Mutational analysis of a minibinder against a CopG domain protein

The target is a ribbon-helix-helix CopG domain-containing protein from Paracoccaceae, possibly represented here by only part of its sequence. The site is a largely helical surface with adjoining loops, where exposed nonpolar side chains lie beside several basic ones. All structures and outcomes described here are computed predictions, untested by experiment.

Target sequence: MQKGSIFLMKKFSVALPDELYDAVTERAALEGINISDVVRDTLAREFAFKPHRTIGEVAMEAIRAGATNQQTLAHVHKLFPDSNASAASIAWYRMTLRKEGEAVPTDREAKVAAKWP

Starting binder, 72 residues: NPPPDFSELSREERMEMVEALFELFLEGDPDDDDDLELVLDELAELTRDDPEMQAMIRALRRMIAERRRRAQ

Modelled complex:
Amino acid sequence: MQKGSIFLMKKFSVALPDELYDAVTERAALEGINISDVVRDTLAREFAFKPHRTIGEVAMEAIRAGATNQQTLAHVHKLFPDSNASAASIAWYRMTLRKEGEAVPTDREAKVAAKWP
Amino acid sequence: NPPPDFSELSREERMEMVEALFELFLEGDPDDDDDLELVLDELAELTRDDPEMQAMIRALRRMIAERRRRAQ
Repeated sequence: MQKGSIFLMKKFSVALPDELYDAVTERAALEGINISDVVRDTLAREFAFKPHRTIGEVAMEAIRAGATNQQTLAHVHKLFPDSNASAASIAWYRMTLRKEGEAVPTDREAKVAAKWP
Repeated sequence: NPPPDFSELSREERMEMVEALFELFLEGDPDDDDDLELVLDELAELTRDDPEMQAMIRALRRMIAERRRRAQ
């Protein structure tokens, strides 16, 4: 994968008191997820962190907000500077959303409406 | 799920994509034809040495051009 900086997660180890470890383990079992998911979710809540979205999610959000293909591509490259996404990638996402029935504009309509800040 | 980088697709995946583009053309809104051509342009570049794929892309381009001509 050529997107190293976007796909790298930092790892660290922490020692937990036995009672805390058992509580985390019990929560993981109850929710059907693994221990690292419990820890990650708990930290995300504590720091009000929202996980980064994928390139496709970011692109489709911009398209829904009225961005042109060019504006969407620029937005994607700003957030994912190592991405090889192209205007064709954005066009594919737009057509897919419209085929699925979403009321997103065509690229031409987005240019005319000029809604994207 | 469509990939962000078309160059990473296998030949089979590119063929499936071309087939999906035919479906989008036939069932889709003519106002999407500009986007359709943008995708075809990139696939045409990536498949320069694949005569079957080139023939399919040319066929779809001709269909788009005819639809545009009739809309004028």

The binder's N-terminal loop runs along target residues I55, N84, A85, S89 and Y93. Its first helix covers target W92 and reaches M95 and K99. Its second helix lies across target A88, A91 and M95, with acidic residues facing R94, R98 and R108. All mutations are in the binder, and each variant is built on and compared with the baseline, the best design up to that point.

1. For the P4Q+E27I+L38V+E42D variant, predicted affinity declines sharply. Q4 keeps the backbone hydrogen bond to target S89 but leaves A85, and I27 cannot form the salt bridge that E27 makes with target K99. The shorter D42 loses the hydrogen bond to target S86, and binder P2 loses its bond to Y93. Although V38 adds contact with target A87 and A88, the polar losses may outweigh it.

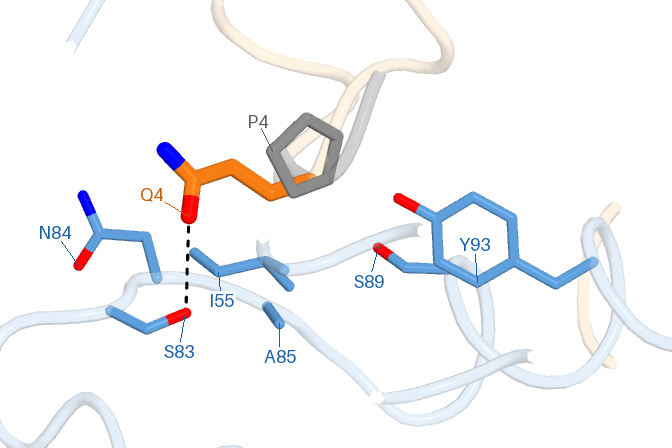
P4Q near target I55, A85 and S89, with the old side chain gray, the new one orange and target residues blue, as in all close-ups. Here and below, any dashes link polar atoms that lie close in one sampled model; the discussion ignores those that don't recur across predictions.

2. For binding to the target, M17P+L24M+D31E is predicted to be harmful. M24 trades target K99 for W92, and E31 escapes the like charge of target E109. P17 still touches W92, but proline lacks the amide hydrogen that a helix needs and may distort the first helix. The binder's loop also loses its hold on target I55 and Y93.

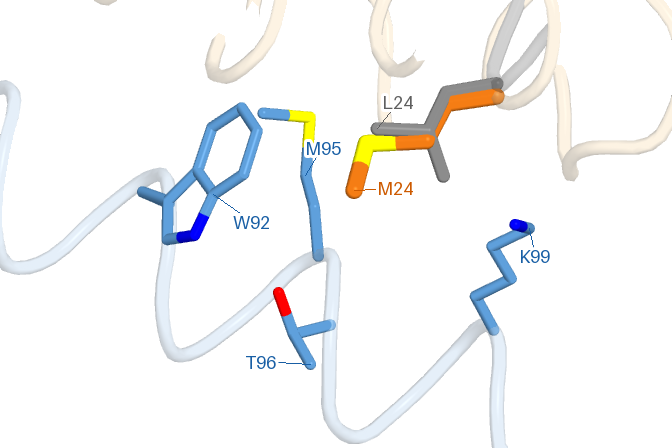
L24M beside target W92, M95 and K99.

3. The prediction for P4L+L38V+V39W is a large reduction in binding. No reliable pose emerges, so only the old contacts can be read. Binder V39 sits among target A88, A91, W92 and M95, where a tryptophan plausibly has no room, though the other mutations may contribute.

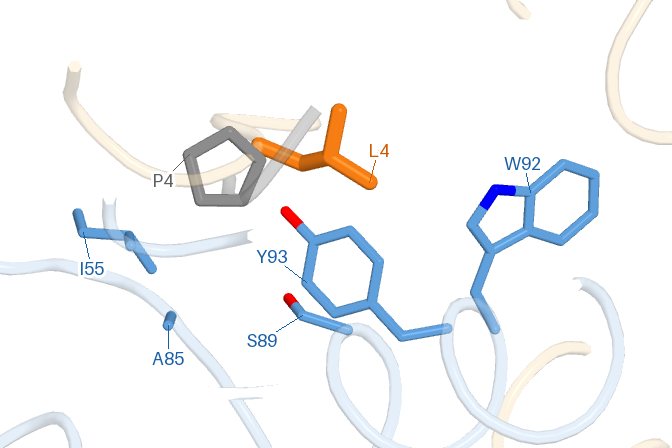
P4L near target I55, A85 and S89, with the variant laid onto the baseline pose.

4. Within the binding region, F6D+E27L+L36I+L38I strongly disfavors predicted binding. Replacing the F6 ring with a carboxylate removes its packing against target A88 and S89. L27 gives up the salt bridge to target K99, and I36 only grazes M95. The binder shifts, and although I38 gains target A87 and A88, the loop comes away from I55, W92 and Y93.

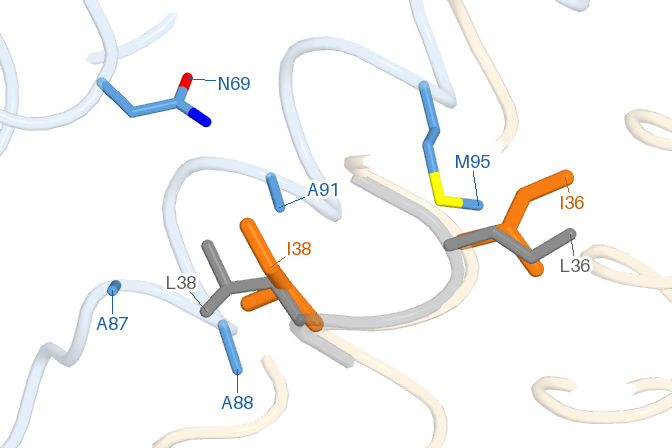
L38I and L36I facing target A87, A88, A91 and M95.

5. In this model, E8K+E23D+D32E+L38W appears to leave the binder worse at binding. Positions 8 and 23 have little or no target contact before or after. E32 keeps the salt bridge to target R98 but leaves M95, while the bulky W38 moves from A91 to A87. Binder D31 gains a salt bridge to target R108, but D35 loses its own to R94, suggesting a less favorable seating of the second helix.

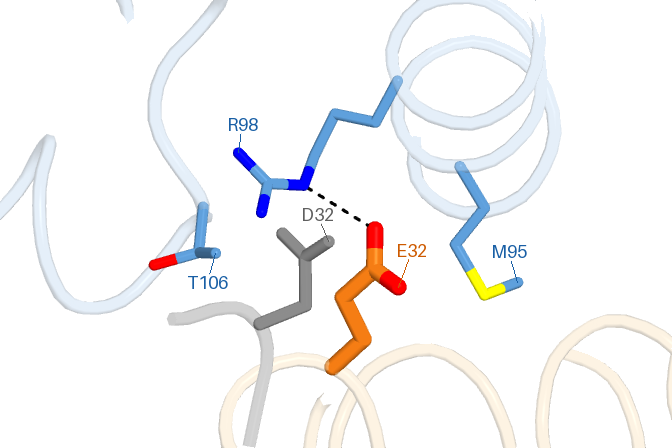
D32E near target M95, R98 and T106.

6. For the A20E+E23R+D31G variant, predicted affinity improves. E20 preserves the packing of A20 against target W92 and adds a salt bridge to K99. G31 removes a negative charge close to target E109, while R23 makes no lasting target contact. Better charge matching is a reasonable explanation, although no mutation is isolated. This variant becomes the baseline.

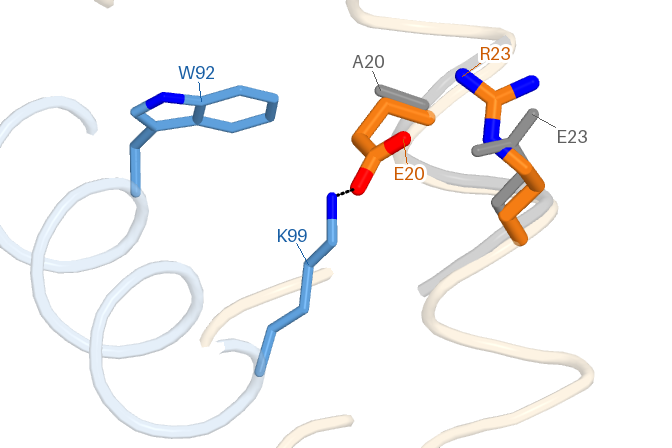
A20E and E23R near target W92 and K99.

7. For binding to the target, P2N+E20G+L36A+T47D is predicted to be inconsequential. N2 keeps both the contact with target W92 and the backbone bond to Y93, and position 47 stays outside the interface. G20 abandons target W92 and K99, and A36 nearly loses M95, which binder L21 now reaches. The E20 salt bridge thus seems dispensable, at least in this combination. The baseline is retained.

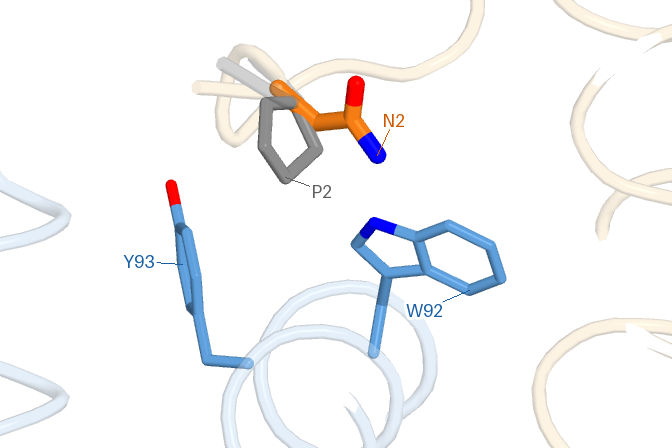
P2N against target W92 and Y93.

8. The prediction for P2V+M17F+L24V+D35Y is greatly reduced binding, and the complex cannot be placed with confidence. In the baseline, binder D35 hydrogen-bonds to target N69, pairs with R94 and packs against A91 and M95. Tyrosine removes that charge and adds bulk, a likely cost, though the other mutations also alter residues lying on target W92 and M95.

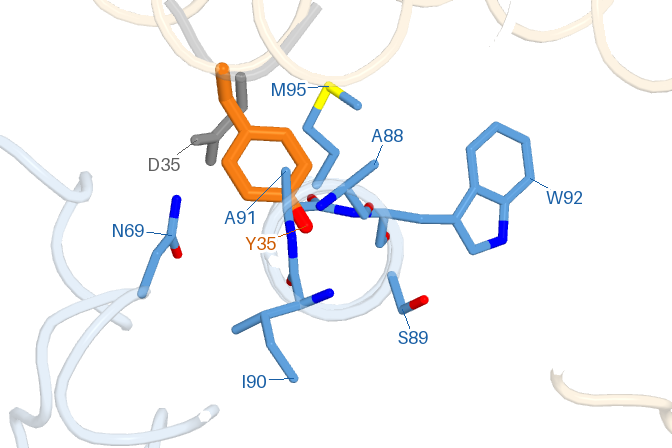
D35Y near target N69, A91 and M95, with the variant laid onto the baseline pose.

9. At the interface, P3R+F6L+M17L+L21Y strongly disfavors predicted binding. R3 gains contact with target W92 and Y21 preserves it, but L17 hardly reaches that ring. L6 loses the contacts of F6 with target A88 and S89, and the loop releases I55, A85 and Y93. Hydrophobicity alone therefore may not suffice at position 6.

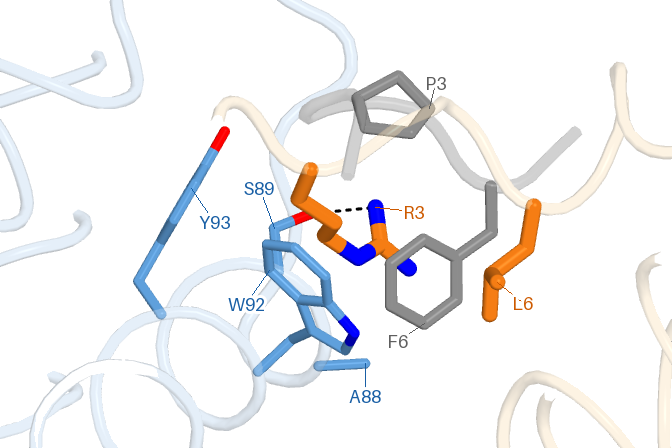
P3R and F6L near target A88, S89, W92 and Y93.

10. In this model, P4A+L24I+A71M leaves the binder no better or worse at binding. A4 reproduces the contacts of proline with target I55, A85 and S89, suggesting that a small side chain is enough. I24 keeps target M95 but leaves K99, against which binder E20 now packs. Position 71 remains away from the target, and the baseline is unchanged.

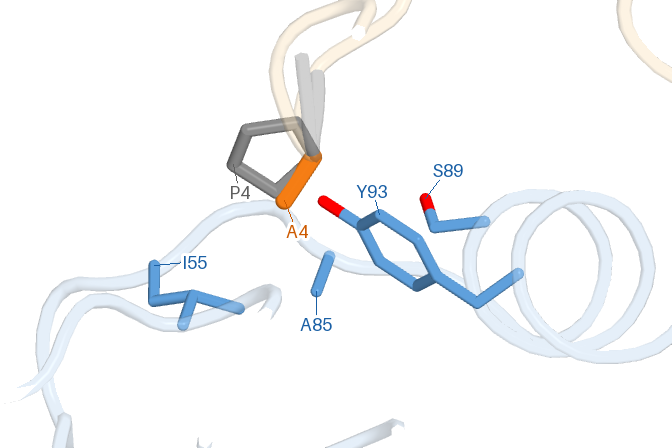
P4A beside target I55, A85 and S89.

11. For the E20Q+G31L+E42D variant, predicted affinity falls steeply. Q20 stays on target W92 but loses the salt bridge to K99, L31 packs against T106, and binder L24 leaves M95. Here D42 retains both the hydrogen bond to target S86 and the contact with A88. Since variant 7 tolerates losing the same salt bridge, the contacts do not explain so large a decline.

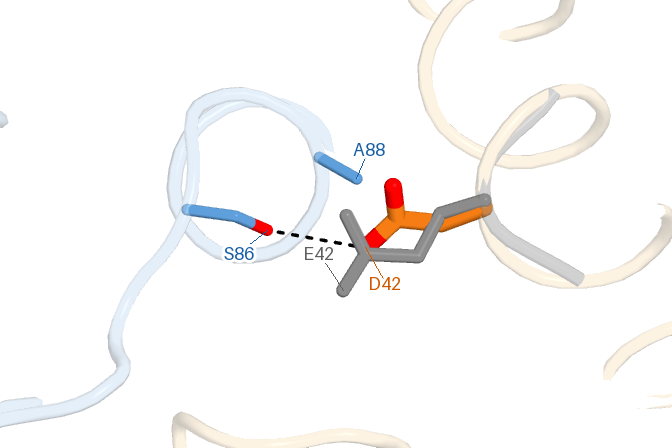
E42D beside target S86 and A88.

12. For binding to the target, D5Y+V39M+E42N is predicted to be very harmful. Y5 spreads over target I55, N84 and A85 but forfeits the hydrogen bond of D5 to N84, and binder P4 loses I55 and A85. M39 adds contact with target A88, whereas N42 loses the bond to S86. Added nonpolar contact seems a poor exchange for these hydrogen bonds.

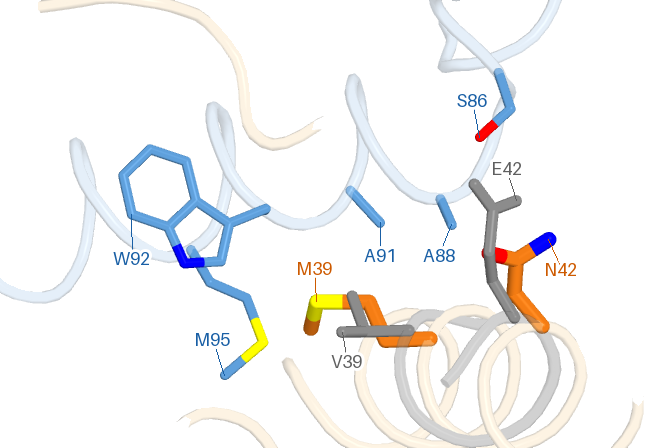
V39M and E42N near target S86, A88, A91 and W92.

13. The prediction for P4N+L24M+L38Y is reduced binding. N4 keeps target I55 and S89 but loses A85, while the larger M24 and Y38 add contact with target W92 and A87, respectively. Binder R23 now lies near target K99, and repulsion between these positive charges may offset the extra packing.

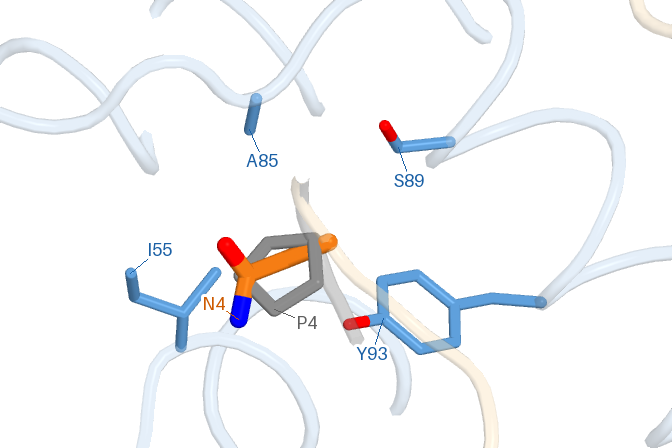
P4N near target I55, A85 and S89.

14. Within the binding region, F6M+D32E+L36F strongly disfavors predicted binding. M6 and F36 preserve their predecessors' contacts, but E32 loses target M95 and R98 and only brushes T106. Binder D29 also loses its salt bridge to R98, and L24 leaves M95. Leaving the target arginine without these acidic partners is a plausible cause.

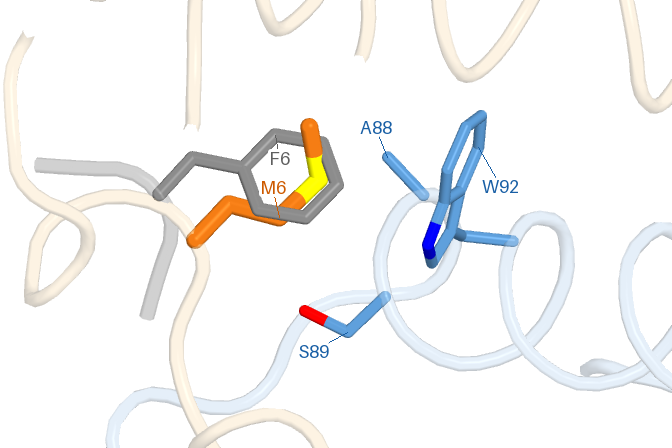
F6M beside target A88, S89 and W92.

15. In this model, P2V+P4W+D35S+V39F appears to leave the binder far worse at binding, with no dependable pose. S35 lacks the charge with which D35 pairs with target R94. Aromatic rings replace the compact P4, next to target I55, and V39, next to A91 and W92. Any of these changes could disrupt the fit.

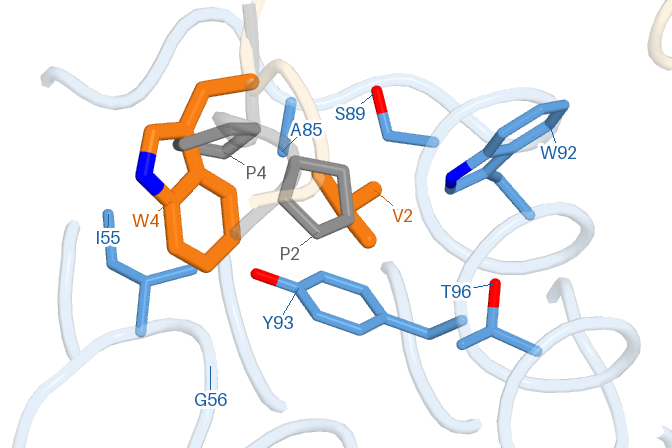
P4W and P2V near target I55, S89, W92 and Y93.

16. For the E20L+D35H+E42L variant, predicted affinity declines sharply, and the pose is again uncertain. The mutations remove carboxylates that engage target K99, R94 and N69, and S86, respectively. Leucine can form none of these polar bonds, and histidine is a poor partner for arginine, which probably explains the decline.

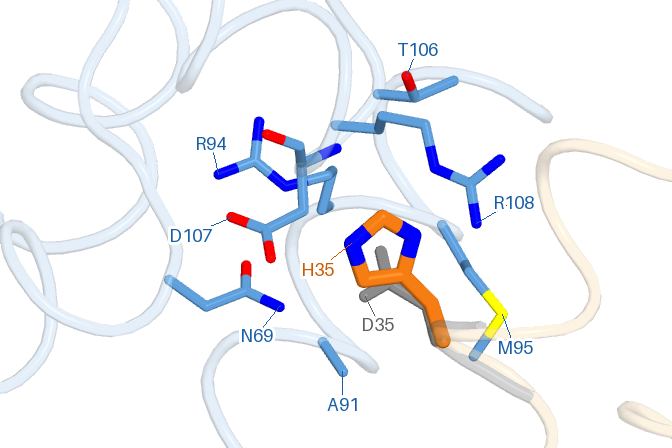
D35H near target N69, R94 and M95, with the variant laid onto the baseline pose.

17. For binding to the target, F6Y+D32R+L38T+V39A is predicted to be severely harmful, and no trustworthy arrangement is found. R32 would put a positive charge where D32 pairs with target R98. T38 and A39 would offer less nonpolar cover for target A91, and Y6 would add a hydroxyl near A88. Their separate effects are unresolved.

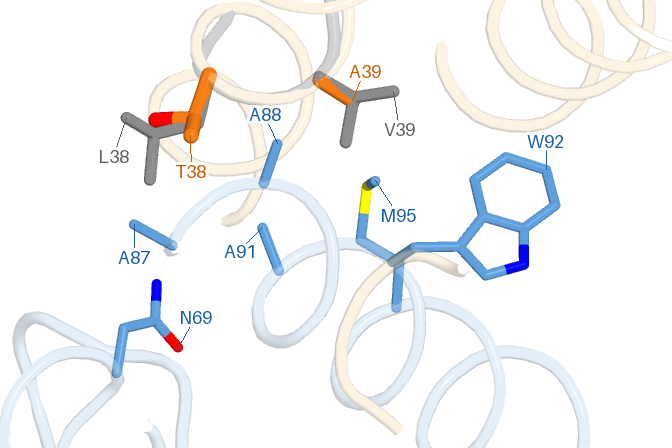
V39A and L38T near target A88, A91 and W92, with the variant laid onto the baseline pose.

18. The prediction for N1S+L24I+L36I+M63L is enhanced binding. Positions 1 and 63 have no steady contact with the target. I24 and I36 both stay on target M95, although I24 leaves K99, and binder L21 joins them as V39 withdraws. Repacking around the methionine may help, but L24I and L36I each occur in earlier variants that do not improve, so neither earns the credit alone. This variant becomes the baseline.

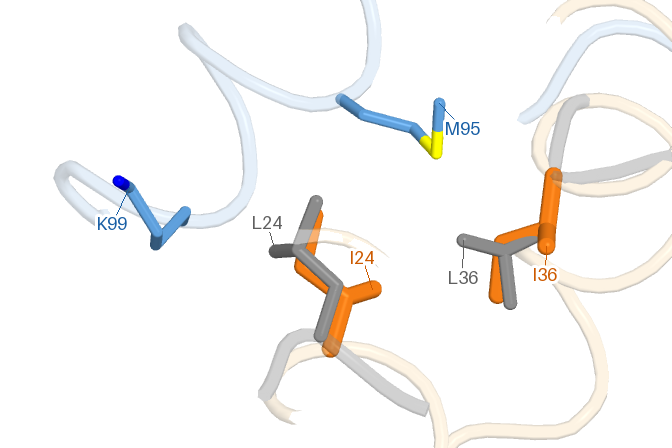
L24I and L36I near target M95 and K99.

19. At the interface, P4K+D5I+I36K disfavors predicted binding. K4 loses target I55 and the backbone bond to S89. I5 packs against target N84 and A85 without the hydrogen bond of D5, and binder P2 releases W92 and Y93. K36 still touches target M95, so loosening of the loop seems the likelier cause.

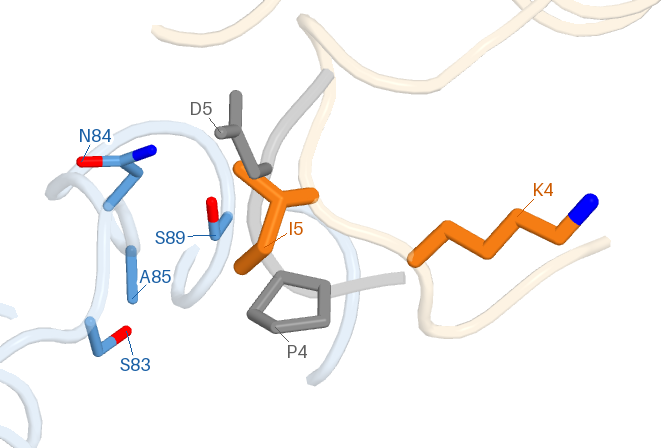
P4K and D5I near target N84, A85 and S89, with the old binder laid onto the new pose.

The best design is variant 18, which carries N1S+A20E+E23R+L24I+D31G+L36I+M63L relative to the start. It is predicted to bind better than the starting binder, and its interface is modelled with confidence.

Final sequence: SPPPDFSELSREERMEMVEELFRIFLEGDPGDDDDIELVLDELAELTRDDPEMQAMIRALRRLIAERRRRAQ

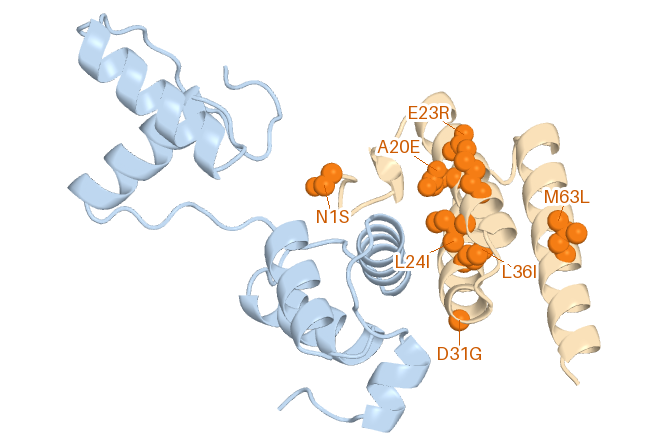
The final complex, with the target pale blue, the binder pale orange and side chains that differ from the start as orange spheres.

The predictions favor a nonpolar cover over target A88, A91, W92 and M95, supplied by binder M17, L21, I24, I36, L38 and V39. Moderate aliphatic side chains suit this surface, with some latitude at positions 24 and 36. Around it they favor acidic residues: binder D29 and D32 for target R98, D34 for R108, D35 for R94 and N69, and E42 for the S86 hydroxyl. Binder E20 suits target K99 but appears optional, and the favored designs lack an acid at position 31, near target E109.

In the binder's loop, the predictions favor backbone bonds from positions 2 and 4 to target Y93 and S89, proline or alanine at 4, aspartate at 5 for target N84, and phenylalanine at 6. They argue against aromatic residues at 38 and 39, larger side chains at 4, and replacing F6, D32, D35 or E42, even conservatively. Because every variant combines several mutations, these preferences are inferred from recurring patterns.